# A nanobody against serine O-acetyltransferase

The target is serine O-acetyltransferase from the Bacillus cereus group, an enzyme of cysteine biosynthesis; the sequence here may be just one domain of it. The site is a surface made mostly of loops, which the binder, a nanobody, meets with both its CDR loops and its framework.

Target sequence: MNIFITGADIGISAKIGEGLNIRHTNGIVIGNGVVIGKNCTILHQVTLGERYGDGSDPLHAYPIVGDNVVISTGVKIIGGISIGNNVMIGANAVVVKDVPANNIAIGIPAVNKLKKIEEVIK

Starting nanobody: QVQLVESGGGSVQAGGSLRLSCAASGYDLSDAVVAWFRQAPGKGDERVAVILPSSSPANYADSVKGRFTISQDNAKNTVYLQMNSLKPEDTALYYCASKNLASSPSTKKNWGQGTQVTVSS

Folding the sequences together gives this model.
């Protein structure tokens, strides 16, 4: 019953690695099949969930998120989307394609851009 | 050229164990999402296990949870499926598939040809 106390709805069978940082719990929805790696940050109003219909990825039906990922406020990741390590997803982005490691995903629909060396080294 | 090759299938009695291997050439699995699938006769494909790049949370189908373990050996560029307590309903063609999530701007899915597993009563 986490939603009544925190405002977050996290599926009981979601697999989440150590070091998850949740700044604000309101409006977070994480579906039962979701996998999240280590040291990720999830801000409020984020949805990670299954997509119904024939558009599912054959490898997996729920989002799979790697390590050291920052998921900004309002982001929606629905269906069989894979997020590589060290990715940043900008506020309110709607991610409809996989995001390779060390990329920034921004916009509606999200577009991937490789992180600049300065952003990676810091 | 990218290739995935499965091995380790065969025939086993119910209650037995097998270890399947999925060896990759042409790219590095350390930056890939790898999944094992199975196709039983007359049925559609079932995803049985998936593992993240460099990750230790894996995800399993309910039908195999507690019995199967997926693992990765990056030095050998190989992903394994350890199958314990096998049942006749586990009889299927088992194959692996991957998505490469390295820093390249595109992700490409690759499929193996499969290895047969037969579990007799």
């Amino acid at each position: 019953m986490n939603i009544f106390i925190t405002g977050a709805d996290i599926g009981i069978s979601a697999k989440i690695g150590e070091g998850l940082n949740i700044r604000h719990t309101n409006g977070i929805v994480i579906g039962n099949g979701v996998v999240i790696g280590k040291n990720c940050t999830i801000l409020h109003q984020v949805t990670l969930g299954e997509r119904y219909g024939d558009g599912s990825d054959p490898l997996h039906a729920y989002p799979i998120v790697g390590d050291n990922v920052v998921i900004s406020t309002g982001v929606k990741i629905i269906g069989g989307i894979s997020i590589g390590n060290n990715v940043m997803i900008g506020a309110n982005a709607v991610v409809v394609k996989d995001v390779p490691a060390n990329n920034i995903a921004i916009g509606i629909p999200a577009v991937n851009k490789l992180k600049k060396i300065e952003e990676v080294i810091k | 050229q990218v290739q995935l090759v499965e091995s380790g299938g065969g025939s086993v009695q119910a209650g037995g164990s097998l270890r399947l291997s999925c060896a990759a050439s042409g790219y590095d699995l350390s930056d890939a999402v790898v999944a094992w699938f199975r196709q039983a006769p007359g049925k559609g494909d079932e995803r049985v296990a998936v593992i993240l790049p460099s990750s230790s949370p894996a995800n399993y189908a309910d039908s195999v949870k507690g019995r199967f373990t997926i693992s990765q050996d990056n030095a050998k560029n190989t992903v394994y499926l350890q199958m314990n307590s096998l049942k006749p309903e586990d009889t299927a063609l088992y194959y692996c598939a991957s998505k490469n999530l390295a820093s390249s701007p595109s992700t490409k899915k690759n499929w193996g040809q499969g290895t047969q597993v037969t579990v007799s009563s």

All structures and outcomes here come from a structural model, so they are plausible predictions that no experiment has checked. Residues are numbered sequentially along each chain, not by an antibody scheme. Every substitution is in the binder, and each variant is compared with its parent, the best design up to that point.

## Where CDR3 and CDR2 meet the target

What does L101F do? Leu101, in CDR3, rests against target Ser82 and Gly84 and shares a backbone hydrogen bond with target Ala101.

Result: Predicted affinity falls, and the parent stays. The model cannot place this variant reliably. Leucine lies close to the target's main chain, where a rigid aromatic ring may be hard to fit.

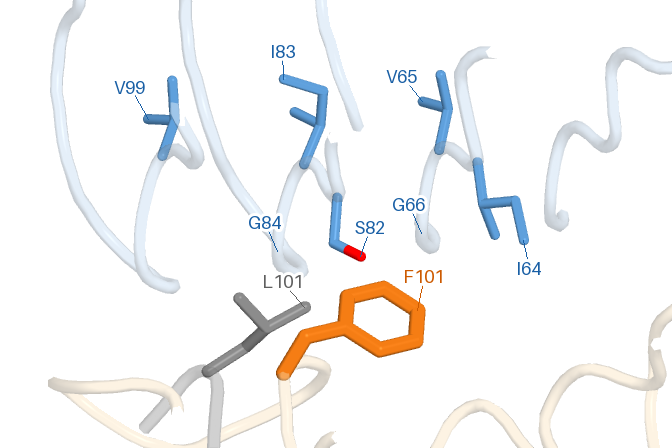
L101F beside target Ser82, Ile83 and Gly84, with the old side chain in gray, the new one in orange and target residues in blue. These views use one predicted model apiece and draw its polar contacts as dashes; the discussion ignores those that don't recur across predictions.

How does S56Y/L101Q fare? It makes Leu101 polar and puts a large ring in place of CDR2's Ser56, which only grazes target Lys38.

Result: The variant is predicted to bind far worse and is dropped. No dependable binding geometry emerges, and either substitution could be responsible.

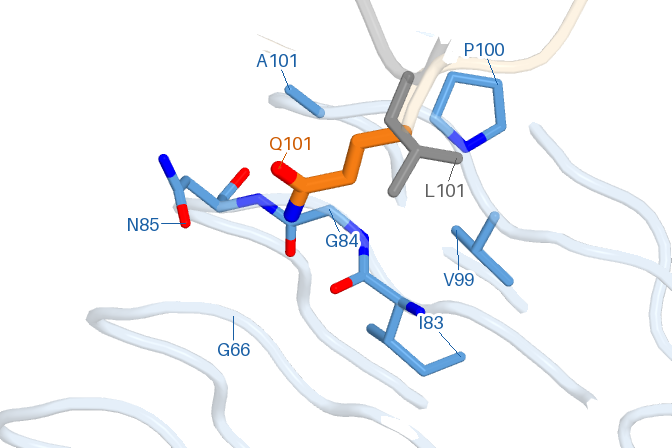
L101Q near target Gly84, Asn85 and Ala101, with the variant overlaid on the earlier design's pose.

What happens with L52I/S56D, both in CDR2? Leu52 lies against the hydrophobic target residues Val35 and Ile64, while Ser56 sits at the fringe by target Lys38.

Result: Predicted affinity rises, and this variant becomes the parent. Ile52 keeps leucine's partners, and Asp56 makes no lasting contact. The nanobody shifts on the target. In its framework, Asp45 gains contact with target Pro58 and a backbone hydrogen bond to Leu59, and Arg47 bonds to the backbone of target Gly33. Binder Phe37 and Arg47 lose their packing on target Leu59, and Arg47 also leaves His60. The new seating may explain the gain, but neither substitution can be credited alone.

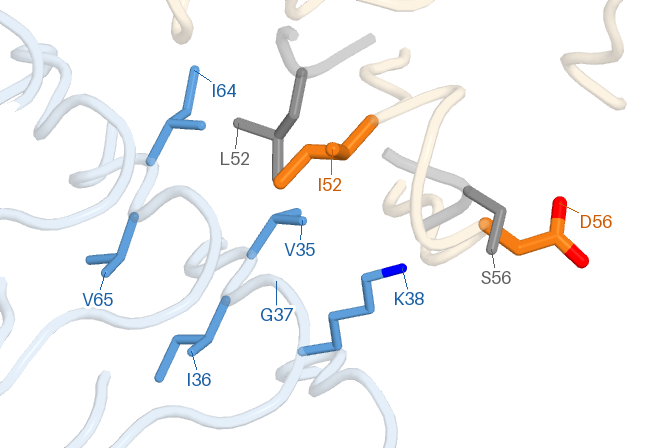
L52I/S56D beside target Val35, Lys38 and Ile64.

What is the effect of L101R? In the new parent, Leu101 sits against target Gly84, and its backbone hydrogen-bonds to target Asn85.

Result: By the model, this variant is much less likely to bind, so leucine stays. Its position on the target is uncertain. A long, charged side chain probably suits this close approach to the main chain poorly.

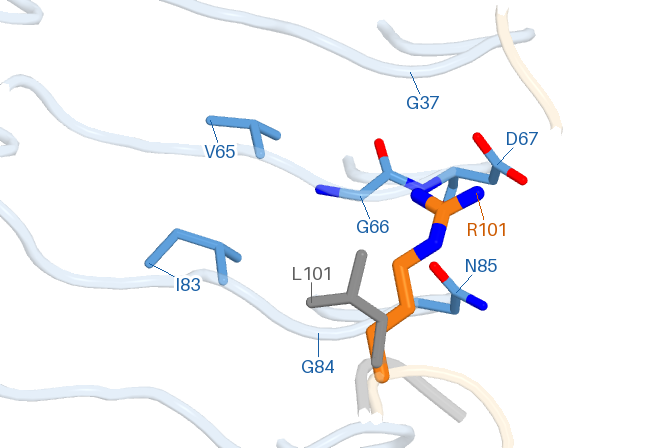
L101R near target Asp67, Gly84 and Asn85, with the variant overlaid on the earlier design's pose.

What follows from P57Q/L101Q? Pro57, in CDR2, touches target Lys15 and Val35, and Leu101 lies by target Gly84 and Asn85.

Result: Predicted affinity is about level, and the parent is retained. Gln57 reaches to target Ile16 and Gly17 instead. Gln101 keeps the backbone bonds to Asn85 and trades packing on Gly84 for a hydrogen bond to the backbone of target Ile83. Binder Arg47 gains contact with target Ile64 but loses its bond to Gly33, and binder Ser55 loses one to target Asp67. Gains and losses may cancel. Glutamine can evidently be accommodated at 101, at least in this combination.

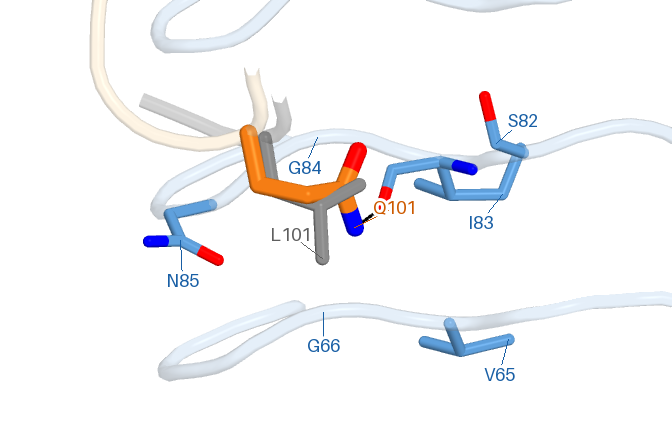
L101Q beside target Ile83, Gly84 and Asn85.

## Around the target's Val35, Ile64 and Asp98

What does V50L change? Val50, in CDR2, sits against target Ile64, and leucine is one carbon larger.

Result: Predicted affinity falls steeply, and valine is kept. The model finds no convincing arrangement for the complex. Both side chains are hydrophobic, so the likely problem is shape: leucine reaches farther into what may be a tight space.

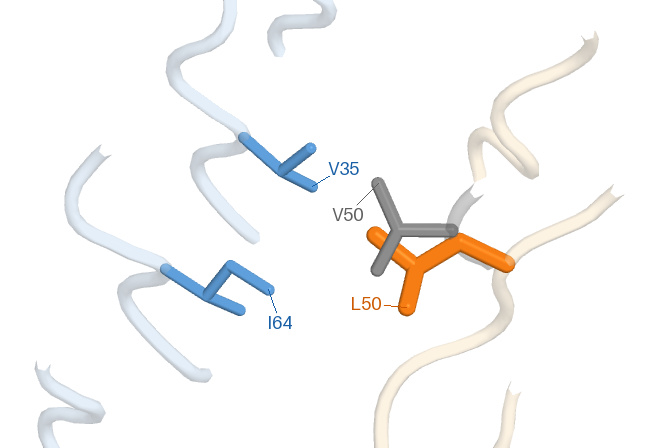
V50L beside target Val35 and Ile64.

What about T107F? Thr107, in CDR3, nestles against target Asp98 and Pro100.

Result: The model rates binding as far less likely, and the substitution is discarded. The variant has no reliable placement. A phenyl ring is probably too bulky here, and it offers nothing polar to the neighboring aspartate.

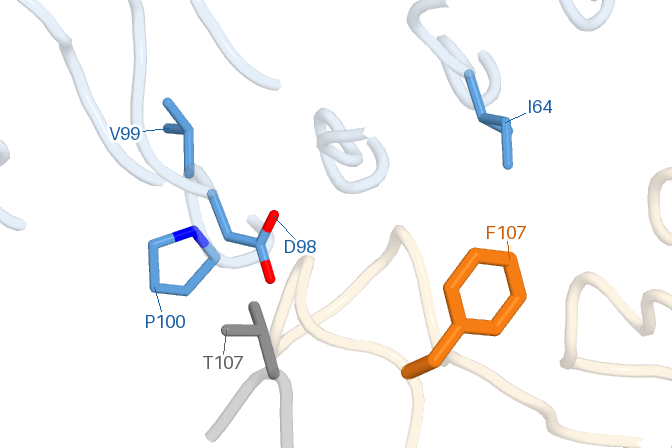
T107F near target Asp98, Val99 and Pro100, with the variant overlaid on the earlier design's pose.

How does P57V compare with the parent? It replaces the proline ring that touches target Lys15 and Val35 with a small branched side chain.

Result: This variant is predicted to bind far better and takes over as parent. Val57 keeps the same partners. Binder Val50 now also reaches target Val35, and framework Glu46 gains contact with target Leu59 and a hydrogen bond to His60, although the Ser55 bond to target Asp67 is lost. Valine may preserve the hydrophobic contact while freeing the backbone from proline's constraint, letting the nanobody settle more closely.

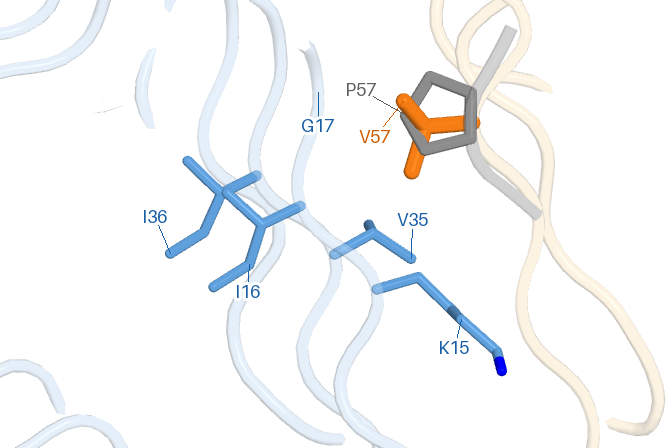
P57V beside target Lys15, Ile16 and Val35.

## The CDR loops and the rim near the target's Leu114

What comes of V33A/S104T? Val33, in CDR1, touches target Ile64. Ser104, in CDR3, only skims target Pro100, Ala101, Asn103 and Leu114.

Result: Predicted binding hardly changes, and neither substitution is carried forward. Ala33 nearly loses touch with Ile64, while Thr104 hydrogen-bonds to target Asn102 and leans on Leu114. A loss at one position may offset a gain at the other, or both may matter little.

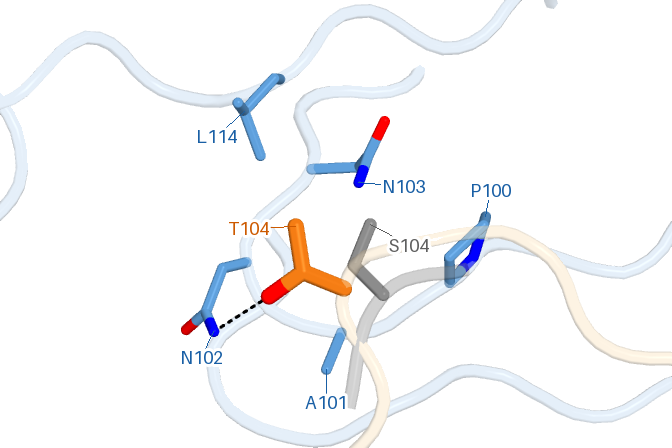
S104T beside target Asn102, Asn103 and Leu114.

What does L101K/S103T do in CDR3? Leu101 still lies against target Gly84 and bonds to Asn85, while binder Ser103 has only a faint contact with target Ala101.

Result: Predicted affinity drops sharply, so the parent stands. The model settles on no trustworthy complex. The outcome echoes L101R and suggests that a long, positive side chain is unwelcome at 101, though S103T may contribute.

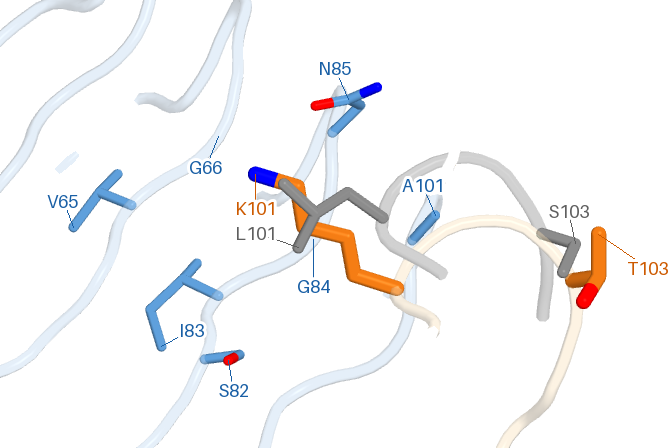
L101K/S103T beside target Gly84, Asn85 and Ala101.

What is the effect of V57A? It trims the CDR2 valine that rests on target Lys15 and Val35 to a methyl group.

Result: The variant is predicted to bind worse, and Val57 stays. Ala57 only brushes target Val35 and Ile36. The framework also loosens: Phe37 leaves target Pro58, and Asp45 and Glu46 lose their hydrogen bonds to target Leu59 and His60. Since alanine also removes proline's constraint, valine's advantage probably depends on its hydrophobic bulk as well.

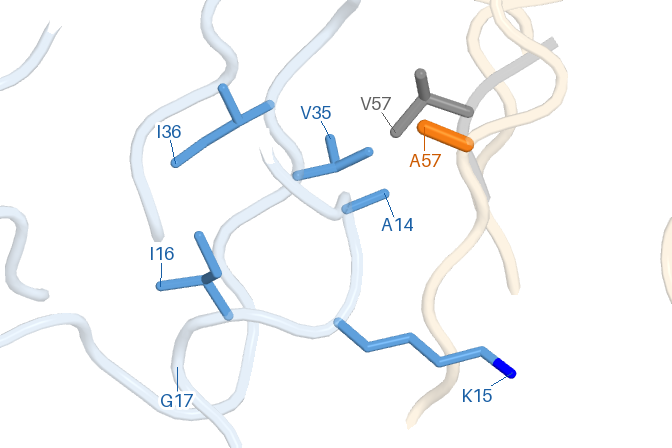
V57A beside target Lys15, Val35 and Ile36.

How does V50L/S104D perform? In this parent, Val50 contacts both target Val35 and Ile64, and Ser104 lies loosely over target Pro100, Ala101, Asn103 and Leu114.

Result: By the model, it is far less likely to bind, and it is set aside. Leu50 keeps valine's partners, and Asp104 is as loosely engaged as serine. Binder Phe37 gains contact with target Leu59, but Asp45 loses its backbone bond to that residue, and Glu46 leaves both Leu59 and His60. Given the earlier V50L result, leucine is the likelier cause, perhaps by nudging the framework out of place. The added charge cannot be ruled out.

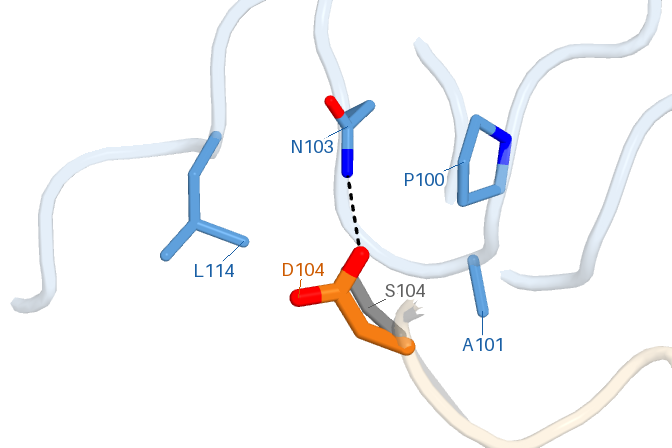
S104D beside target Pro100, Ala101, Asn103 and Leu114.

What happens with S104T/P105Y? Both CDR3 residues are at the edge of the interface: Ser104 skims the target around Asn103 and Leu114, and Pro105 scarcely reaches target Pro100.

Result: Predicted affinity rises, making this the new parent. Thr104 hydrogen-bonds to target Asn102 and, through its backbone, to Asn103. Tyr105 lies against target Leu114. The rim seems to have room for a ring to cover this hydrophobic side chain. Neither substitution is tested alone, so the credit belongs to the pair.

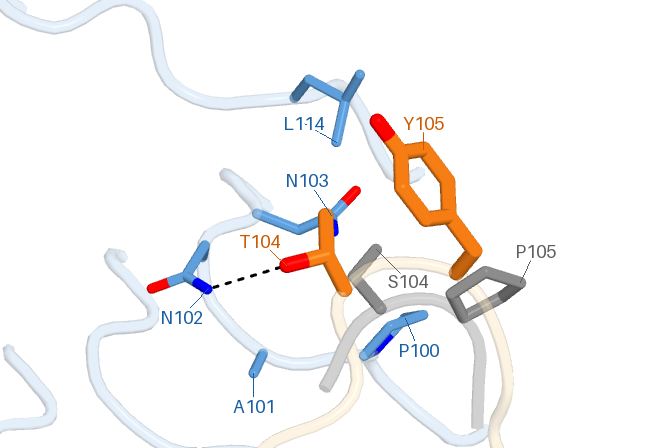
S104T/P105Y beside target Asn102, Asn103 and Leu114.

## Polar side chains in CDR3 and CDR2

What does T107S do? It removes a methyl group from the threonine lying against target Asp98 and Pro100.

Result: The model expects weaker binding, so threonine remains. Ser107 holds no stable contact. Elsewhere, binder Arg47 and Ser54 gain hydrogen bonds to target Gly33 and Lys38, and Val57 reaches target Ile16. However, Asp45 loses its bond to target Leu59, and Glu46 again leaves Leu59 and His60. Taken with T107F, this suggests a space that threonine fills, serine underfills and phenylalanine overcrowds.

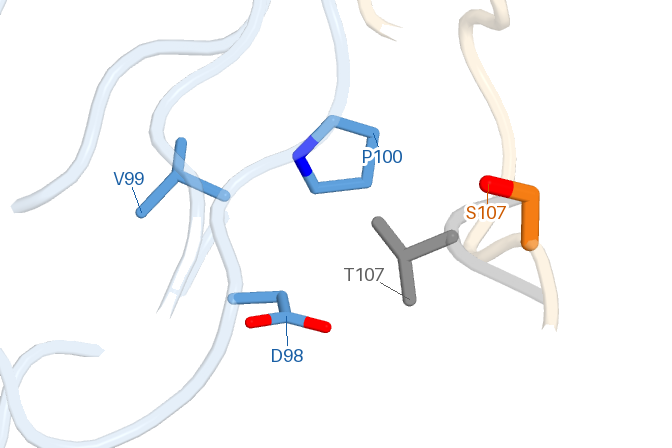
T107S beside target Asp98, Val99 and Pro100.

How does S54Y/N59H fare in CDR2? Ser54 hydrogen-bonds to target Asp67. Asn59 bonds to the backbone of target Ser13, Asn32, Gly33 and Val34, and sits against Lys15, Gly33 and Val35.

Result: Predicted affinity falls a long way, and the parent is kept. The model cannot position the variant with confidence. A histidine ring probably cannot reproduce asparagine's bonds to the main chain, and tyrosine may crowd Asp67, but the two effects cannot be separated.

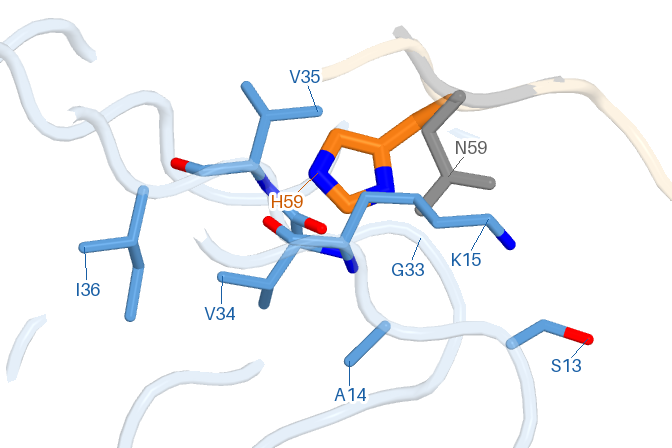
N59H near target Ser13, Gly33, Val34 and Val35, with the variant overlaid on the earlier design's pose.

## What the predictions favor on this target

The best design carries L52I/S56D/P57V/S104T/P105Y. It is predicted to bind far better than the starting nanobody, and the model is confident of its interface.

Best design: QVQLVESGGGSVQAGGSLRLSCAASGYDLSDAVVAWFRQAPGKGDERVAVIIPSSDVANYADSVKGRFTISQDNAKNTVYLQMNSLKPEDTALYYCASKNLASTYSTKKNWGQGTQVTVSS

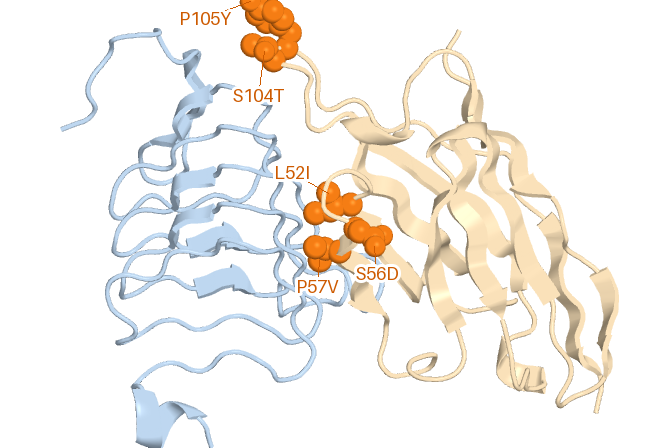
The whole final complex, with the target in pale blue, the binder in pale orange and the side chains that differ from the start as orange spheres.

The predictions favor compact, branched hydrophobic side chains over target Val35 and Ile64, supplied by binder Val33, Val50, Ile52 and Val57. Fit matters: valine beats both proline and alanine at 57, and leucine fares badly at 50. Nearby, binder Asn59 and Ser54 provide small polar groups for the target's backbone and Asp67, and replacing both with rings is disfavored.

In CDR3, the model prefers leucine at 101 against target Gly84, with glutamine tolerated in one combination, and threonine at 107 against target Asp98 and Pro100. Binder Lys99, never varied, forms a salt bridge to Asp98. At the rim, Thr104 with Tyr105 is favored for engaging target Asn102, Asn103 and Leu114.

The framework counts too, since several variants with lower predicted affinity lose the bonds from binder Asp45 and Glu46 to target Leu59 and His60. The predictions advise against disturbing those bonds, against phenylalanine at 101 or 107, against a long positive side chain at 101, and against shrinking Val57 or Thr107.